# Nanobody swaps against a β-hydroxyacyl-ACP dehydratase

The target was a β-hydroxyacyl-ACP dehydratase from Bacillaceae, a type of enzyme used in fatty acid synthesis.

Target sequence: MNYMDLLPHQLPFRLVEKVDTYQPSKLLRTKLNTQKLYWLDNKEEVPYSIMLEGVAQTAVIFIQLETKPLQKNEFPVLGSVKSDYIQKAPLYGGMLSFEVKPLRIHDKQAILEGKVTSNNKIIMGCILTVGVQK

Starting nanobody sequence: QVQLQESGGGLVQPGGSLRLSCTASESLDDLLFIGWYRQISGKERELVARIVIGIDTIDYSDSVKGRFTITRDNTKNTVYLQMNSLKRGDTAVYYCNALSSSMSRLESIWGQGTQVTVSS

Predicted complex (target, then binder):
Amino acid sequence: MNYMDLLPHQLPFRLVEKVDTYQPSKLLRTKLNTQKLYWLDNKEEVPYSIMLEGVAQTAVIFIQLETKPLQKNEFPVLGSVKSDYIQKAPLYGGMLSFEVKPLRIHDKQAILEGKVTSNNKIIMGCILTVGVQK
Amino acid sequence: QVQLQESGGGLVQPGGSLRLSCTASESLDDLLFIGWYRQISGKERELVARIVIGIDTIDYSDSVKGRFTITRDNTKNTVYLQMNSLKRGDTAVYYCNALSSSMSRLESIWGQGTQVTVSS
Repeated sequence: MNYMDLLPHQLPFRLVEKVDTYQPSKLLRTKLNTQKLYWLDNKEEVPYSIMLEGVAQTAVIFIQLETKPLQKNEFPVLGSVKSDYIQKAPLYGGMLSFEVKPLRIHDKQAILEGKVTSNNKIIMGCILTVGVQK
Repeated sequence: QVQLQESGGGLVQPGGSLRLSCTASESLDDLLFIGWYRQISGKERELVARIVIGIDTIDYSDSVKGRFTITRDNTKNTVYLQMNSLKRGDTAVYYCNALSSSMSRLESIWGQGTQVTVSS
């Protein structure tokens, strides 16, 4: 079994390298140098599942910043996702930006608008629901 | 896994000052955020002050703005909370909290807490 069979829903790995922008109640944007993904060297483009996971991780960070850090025995969960994959993102020589904006936040549950960009090009847009499970 | 060690709590009179320290087991530049929360007896933990690493913005709760200052020393992997003009309502257990960019999970880490008591 190769590592592609485990991505991204099976591997607990980080796709957020740095926070790029944080505007409370408005947006969080994070970034990832695609050099961190070169272990996918049999690919020429960033897989869709990696981009979705990057948005999901950014969403989890955003909720913790906007509400409270996760408590002991709390797990972030991705509820629903509706995405529009617009174009390919090259794996080599790039920088991915993951951005979330709140549509609704109540307690530790949120509906967020997500976006992935690469080299100033919009790669994917989505609406995602994130919550906390005990 | 990153660990946080807090110190500097104690008993102080109203109007007094204290400085809390939180030392991380890894470089502060490897964190996504680090800051202080407090738990007033009978209440949930609340934000006091937080640094978002990389962009270096600082968030203060309204109740401490102008009185508390968060700073950092990267050479010692330490953040400080300078607490001035302390009030009885500042009595709480103060916790350091951070999220590491190096961890595989997006769980934040807490220190053990340090008691601050403002009483005459």

The site combined a strand (target Lys18 to Tyr22), a largely nonpolar helix face (Gln57 to Leu65) and the following loop. The nanobody met the strand and helix with its binding loops, CDR1 to CDR3, and the loop mainly with its framework. Numbering runs sequentially along each chain, not by an antibody scheme. All structures and outcomes here were computed, and none was measured.

## L106Y

In CDR3, binder Leu106 lay against target Gln57, Val60 and Ile61, its backbone hydrogen-bonded to Gln64. Against the starting design, L106Y was predicted to be equivalent. Tyrosine left Val60 but reached Val16, hydrogen-bonding to that residue's backbone and to Gln57. The gains and losses may have cancelled.

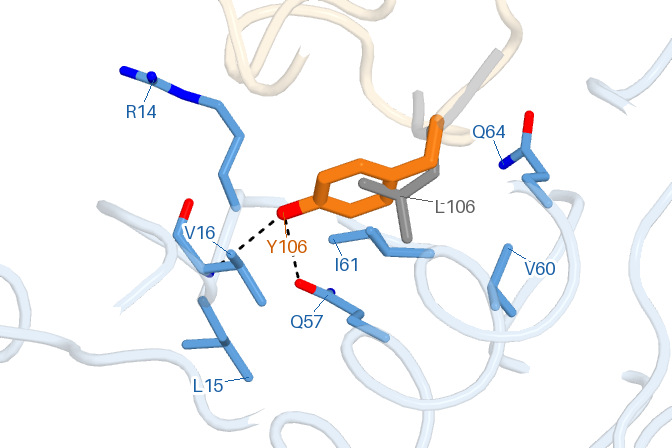
L106Y near target Val16, Gln57 and Ile61, with the old side chain gray, the new one orange and the target's residues blue. These views use one predicted model apiece and draw its polar contacts as dashes; the discussion ignores those that don't recur across predictions.

## F33I/R50W

Binder Phe33 (CDR1) and Arg50 (CDR2) both touched target Leu65, and Arg50 hydrogen-bonded to its backbone. The F33I/R50W mutant lost much of its predicted affinity. It could not be placed reliably on the target. Rigid tryptophan may have been unable to reproduce arginine's bond, though either swap could have been responsible.

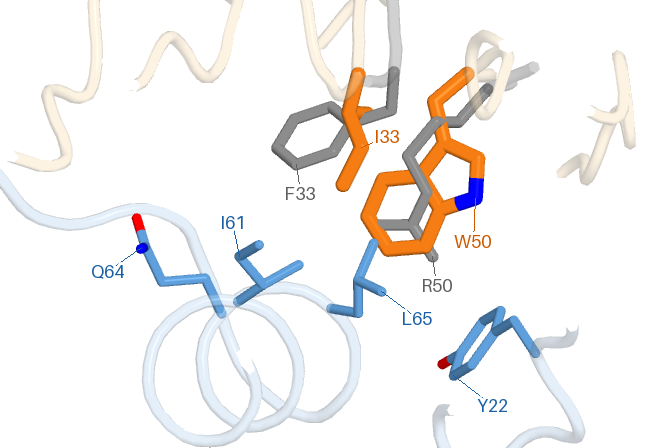
F33I/R50W near target Gln64 and Leu65.

## S102G/S104Q

In CDR3, binder Ser102 grazed target Arg14, while Ser104 had no lasting partner. Compared with the running best, S102G/S104Q was predicted to bind more weakly. Its placement was uncertain, and such sparse contacts do not explain the loss. Glycine may have loosened the loop.

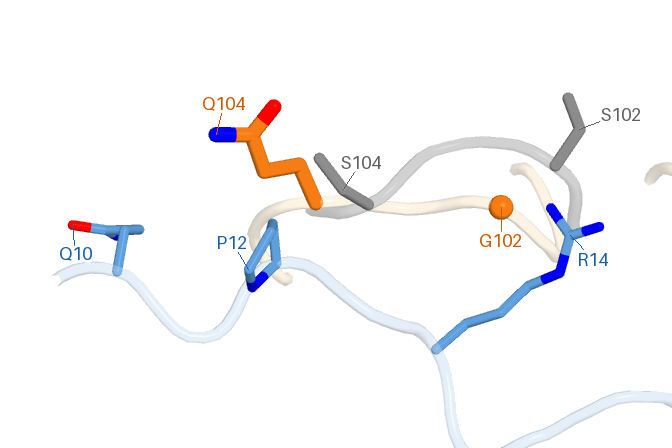
S102G/S104Q near target Gln10, Pro12 and Arg14.

## L32V/S101D

Binder Leu32 (CDR1) touched target Val16, and the backbone of Ser101 (CDR3) hydrogen-bonded to Arg14. L32V/S101D appeared to impair predicted binding. No dependable binding position emerged. Valine may have been too short, or aspartate costly to bury despite the nearby arginine.

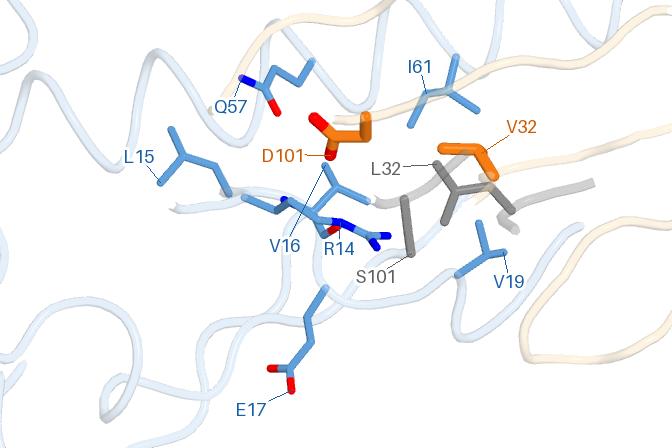
L32V/S101D near target Arg14, Val16 and Ile61.

## T57H

Binder Thr57, in CDR2, made no consistent contact with the target. Placed in the running best, T57H was predicted to favor binding. Histidine reached target Tyr22 and Pro24, whose rings probably offered good surfaces for its flat imidazole. This mutant became the running best.

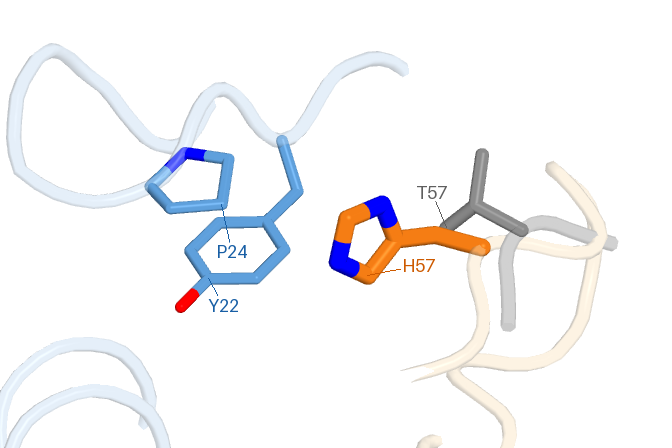
T57H beside target Tyr22 and Pro24.

## R50I/S104F

Binder Arg50 held the backbone of target Leu65, and Ser104 now brushed Arg14. Against the running best, R50I/S104F was predicted to be far worse. The model found no convincing arrangement. Isoleucine's side chain cannot donate a hydrogen bond, a plausible cause, though phenylalanine's bulk could also have mattered.

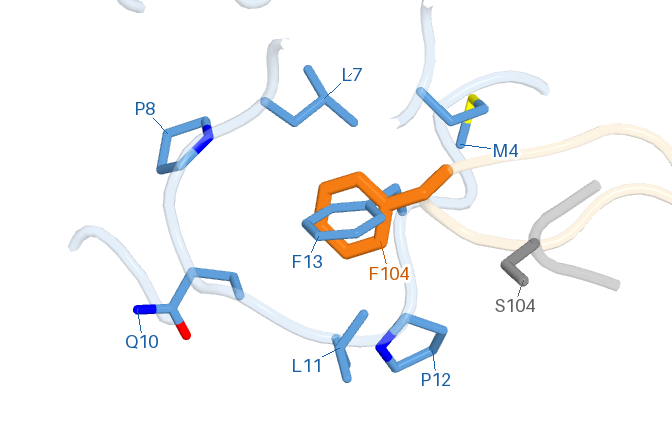
S104F, with the mutant laid onto the earlier design's pose, near target Leu11, Pro12 and Phe13.

## R105Q/L106V

In CDR3, binder Arg105 had no regular partner, while Leu106 covered target Gln57, Val60 and Ile61. The R105Q/L106V mutant lost predicted affinity. Gln105 remained unengaged, and valine kept only Val60 and the backbone bond to Gln64. Binder Leu99 picked up Ile61, but thinner coverage of the helix, or the lost charge, may have outweighed that.

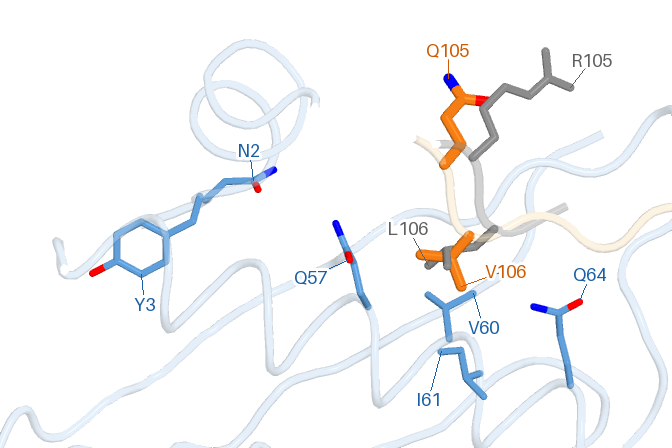
R105Q/L106V near target Gln57, Val60, Ile61 and Gln64.

## F33N/V52A

Binder Phe33 rested on target Leu65, and Val52 (CDR2) on Val19 and Tyr22. Relative to the running best, F33N/V52A was expected to bind far more weakly. Its position on the target was unresolved. Both swaps removed nonpolar surface, possibly weakening the hold on helix and strand together.

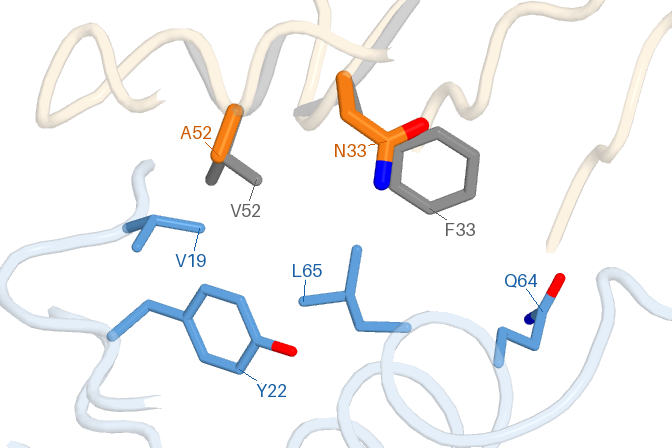
F33N/V52A, laid onto the earlier design's pose, near target Val19, Tyr22 and Leu65.

## H57L/L106M

Binder His57 met target Tyr22 and Pro24, while Leu106 sat on the helix at Gln57, Val60 and Ile61. H57L/L106M appeared to impair predicted binding severely. No reliable complex was obtained. Losing the histidine ring may have undone its earlier benefit, but flexible methionine could have shared the blame.

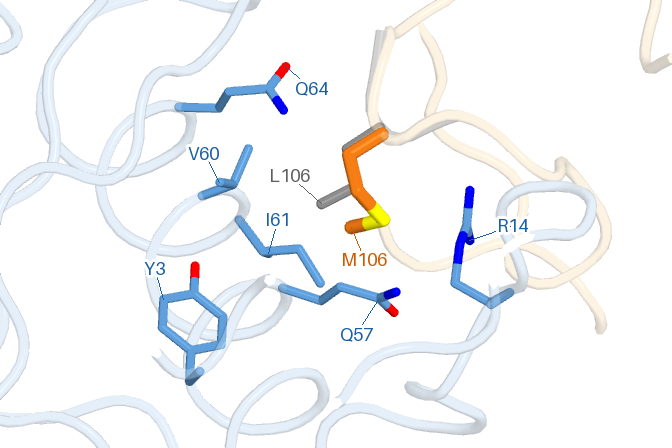
L106M near target Gln57, Val60 and Ile61.

## I55E/S104N

Binder Ile55 (CDR2) ran along the target strand from Val19 to Tyr22, and Ser104 skimmed Arg14. In the running best, I55E/S104N seemed inconsequential for predicted binding. Glutamate retained only Thr21, while Asn104 reached Phe13. Either the changes offset each other or Ile55 contributed less than its contacts suggested. Neither swap was kept.

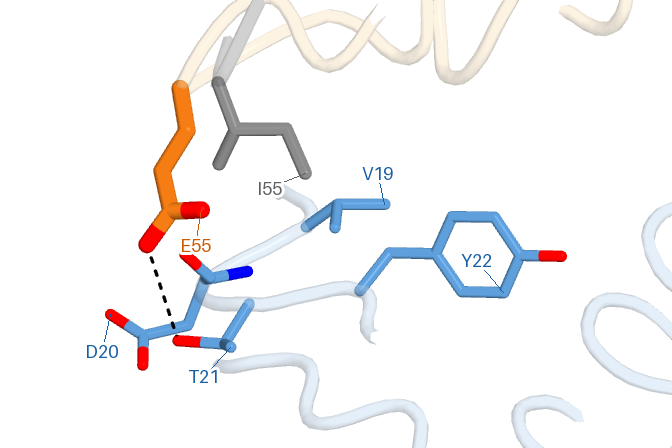
I55E beside target Val19, Asp20, Thr21 and Tyr22.

## D30S

Binder Asp30, in CDR1, had no stable contact with the target. The computed comparison put D30S level with the running best. Serine found no partner either, so the charge here probably mattered little. Asp30 stayed.

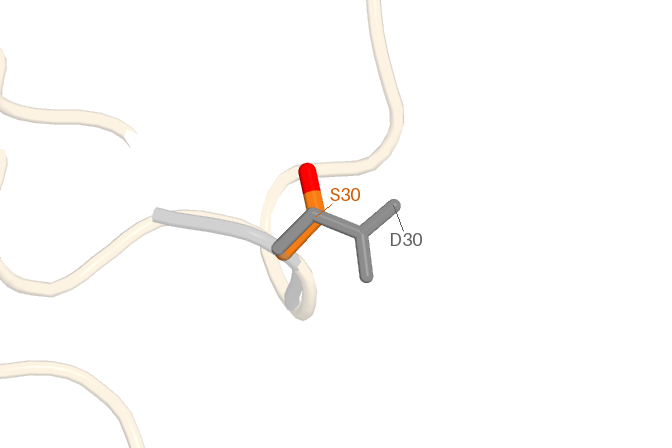
D30S, with no target residue close enough to be drawn.

## G54D

Binder Gly54, in CDR2, did not consistently touch the target. The G54D mutant kept about the same predicted affinity. Aspartate met target Lys18 and Val19 and hydrogen-bonded to the Val19 backbone, while binder Leu99 gained Ile61. The cost of stripping water from a carboxylate may have offset these contacts, and the running best was unchanged.

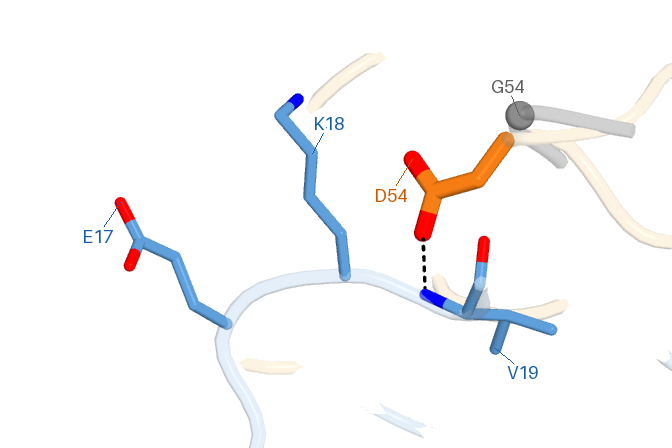
G54D beside target Lys18 and Val19.

## R50E

Binder Arg50 leaned on target Leu65 and hydrogen-bonded to its backbone. Compared with the running best, R50E was predicted to bind far more weakly. The mutant had no trustworthy placement, and this single swap isolated position 50. Carbonyls at the end of a helix favor a positive donor, so a shorter, negative side chain was probably a poor match.

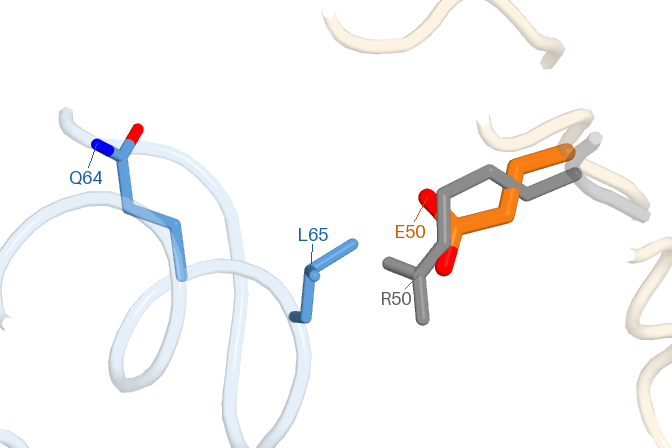
R50E near target Gln64 and Leu65.

## L32I/G54D

Binder Leu32 by now touched target Val16, Lys18 and Ile61, while Gly54 remained unengaged. L32I/G54D appeared to improve predicted binding. Isoleucine kept only Ile61, and Asp54 added a salt bridge with Lys18 to the contacts it had made as a single swap. Since G54D alone was neutral, L32I tipped the balance, perhaps by freeing Lys18 to pair with aspartate. Both swaps entered the running best.

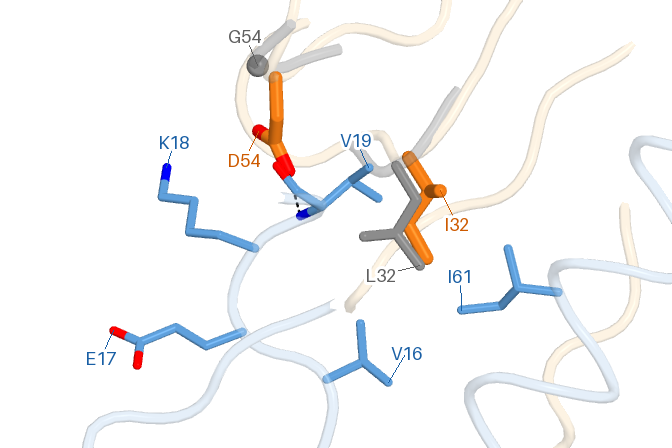
L32I/G54D near target Lys18, Val19 and Ile61.

## F33S/L106Y

Binder Phe33 lay against target Gln64 and Leu65, and Leu106 against Gln57, Val60 and Ile61. Placed in the running best, F33S/L106Y was predicted to favor binding.

Serine only grazed Leu65, but binder Leu99 took up Gln64 and Leu65. Tyr106 moved to a hydrophobic patch of target Leu70, Phe75 and Pro76, without the backbone bond to Gln64. Binder Val52 gained Tyr22, and Ile55 lost Thr21. L106Y had been neutral in the starting design, so its setting probably mattered; removing the Phe33 ring may have let CDR3 resettle. Both swaps were carried forward.

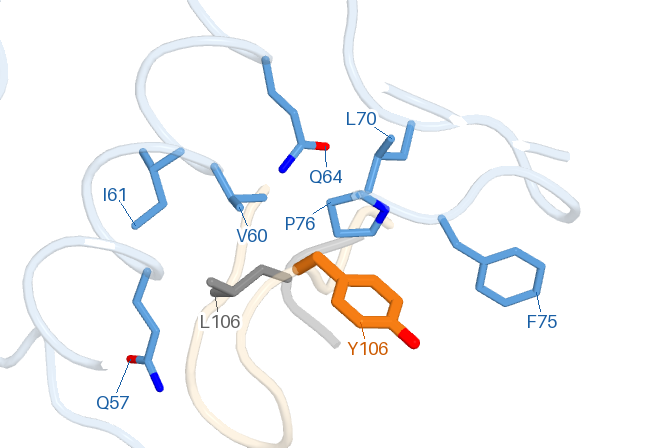
L106Y with target Ile61, Leu70, Phe75 and Pro76.

## S33N/R105Y

Binder Ser33 lightly touched target Leu65, and Arg105 had no steady partner. Against the running best, S33N/R105Y was predicted to be far worse. Asn33 met Leu65, and Tyr105 met Arg14 and Gln57. However, binder Leu99 traded Gln64 and Leu65 for Ile61, and binder Ser108 lost Leu70. The new contacts apparently came at the expense of CDR3's fit.

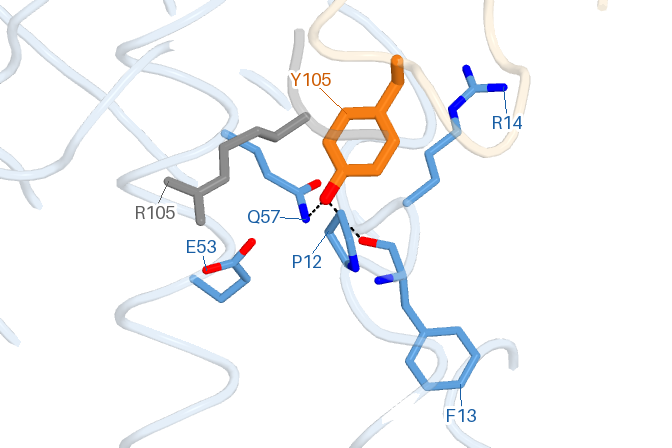
R105Y near target Arg14, Glu53 and Gln57, with the old binder laid onto the new pose.

## M103D/E107G

Neither binder Met103 nor Glu107, both in CDR3, held a persistent target contact. The M103D/E107G mutant gained predicted affinity. The new residues made no such contact either, but Tyr106 recovered its backbone bond to target Gln64. The effect was probably indirect, perhaps because glycine let the adjacent backbone turn, though the swaps were not separated. This mutant became the running best.

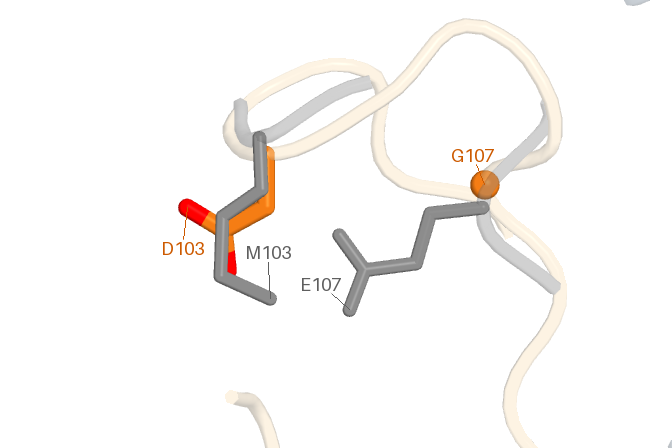
M103D/E107G, with no target residue close enough to be drawn.

## S33I/R50K

Binder Ser33 brushed target Leu65, while Arg50 both pressed against it and bonded to its backbone. Compared with the running best, S33I/R50K was expected to bind far more weakly. Ile33 met Leu65, and lysine preserved the hydrogen bond but not the packing. Binder Leu99 lost Leu65, Arg45 lost a backbone bond to target Lys68, and Val52 shifted from Tyr22 to Val19. Isoleucine may have crowded Leu99, or lysine may have lacked arginine's broad, flat tip.

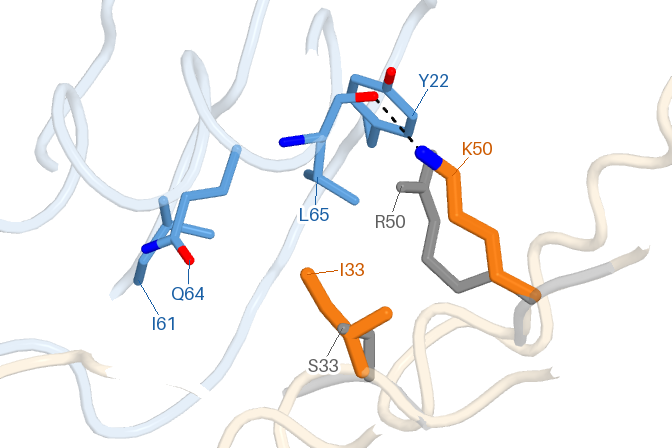
S33I/R50K near target Tyr22, Gln64 and Leu65.

## The final design and what the target favors

The best design carried L32I/F33S/G54D/T57H/M103D/L106Y/E107G. It was predicted to bind far better than the start, with a confidently modelled interface.

Final sequence: QVQLQESGGGLVQPGGSLRLSCTASESLDDLISIGWYRQISGKERELVARIVIDIDHIDYSDSVKGRFTITRDNTKNTVYLQMNSLKRGDTAVYYCNALSSSDSRYGSIWGQGTQVTVSS

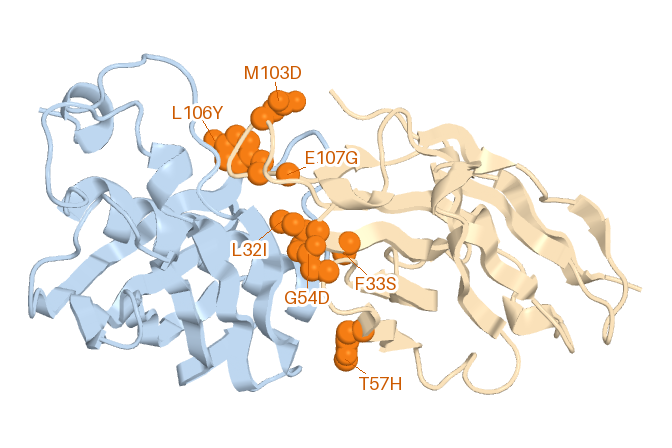
The final complex, with the target pale blue, the binder pale orange and side chains that differ from the start as orange spheres.

At the target helix, the predictions favored arginine at binder position 50, bonded to the Leu65 backbone, and aliphatic Ile32 and Leu99 against Ile61 and Leu65. Along the strand, they favored a histidine ring at 57 against target Tyr22 and Pro24, nonpolar Val52 beside Tyr22, and Asp54 paired with Lys18 when Ile32 was present.

In CDR3, they favored aromatic Tyr106 on target Leu70, Phe75 and Pro76, accompanied by Ser33, Asp103 and Gly107. Binder Arg105 formed a salt bridge with target Glu53 in the final model. The framework, never varied, held the target loop, with Tyr37 and Trp110 on Pro69 and Glu44 paired with Lys68.

Above all, the predictions argued against replacing Arg50, since every mutant that did so fared far worse. Isoleucine or asparagine at 33, shorter side chains at 32, 52 or 106, and replacing Arg105 also looked risky, though these were tested only alongside other swaps.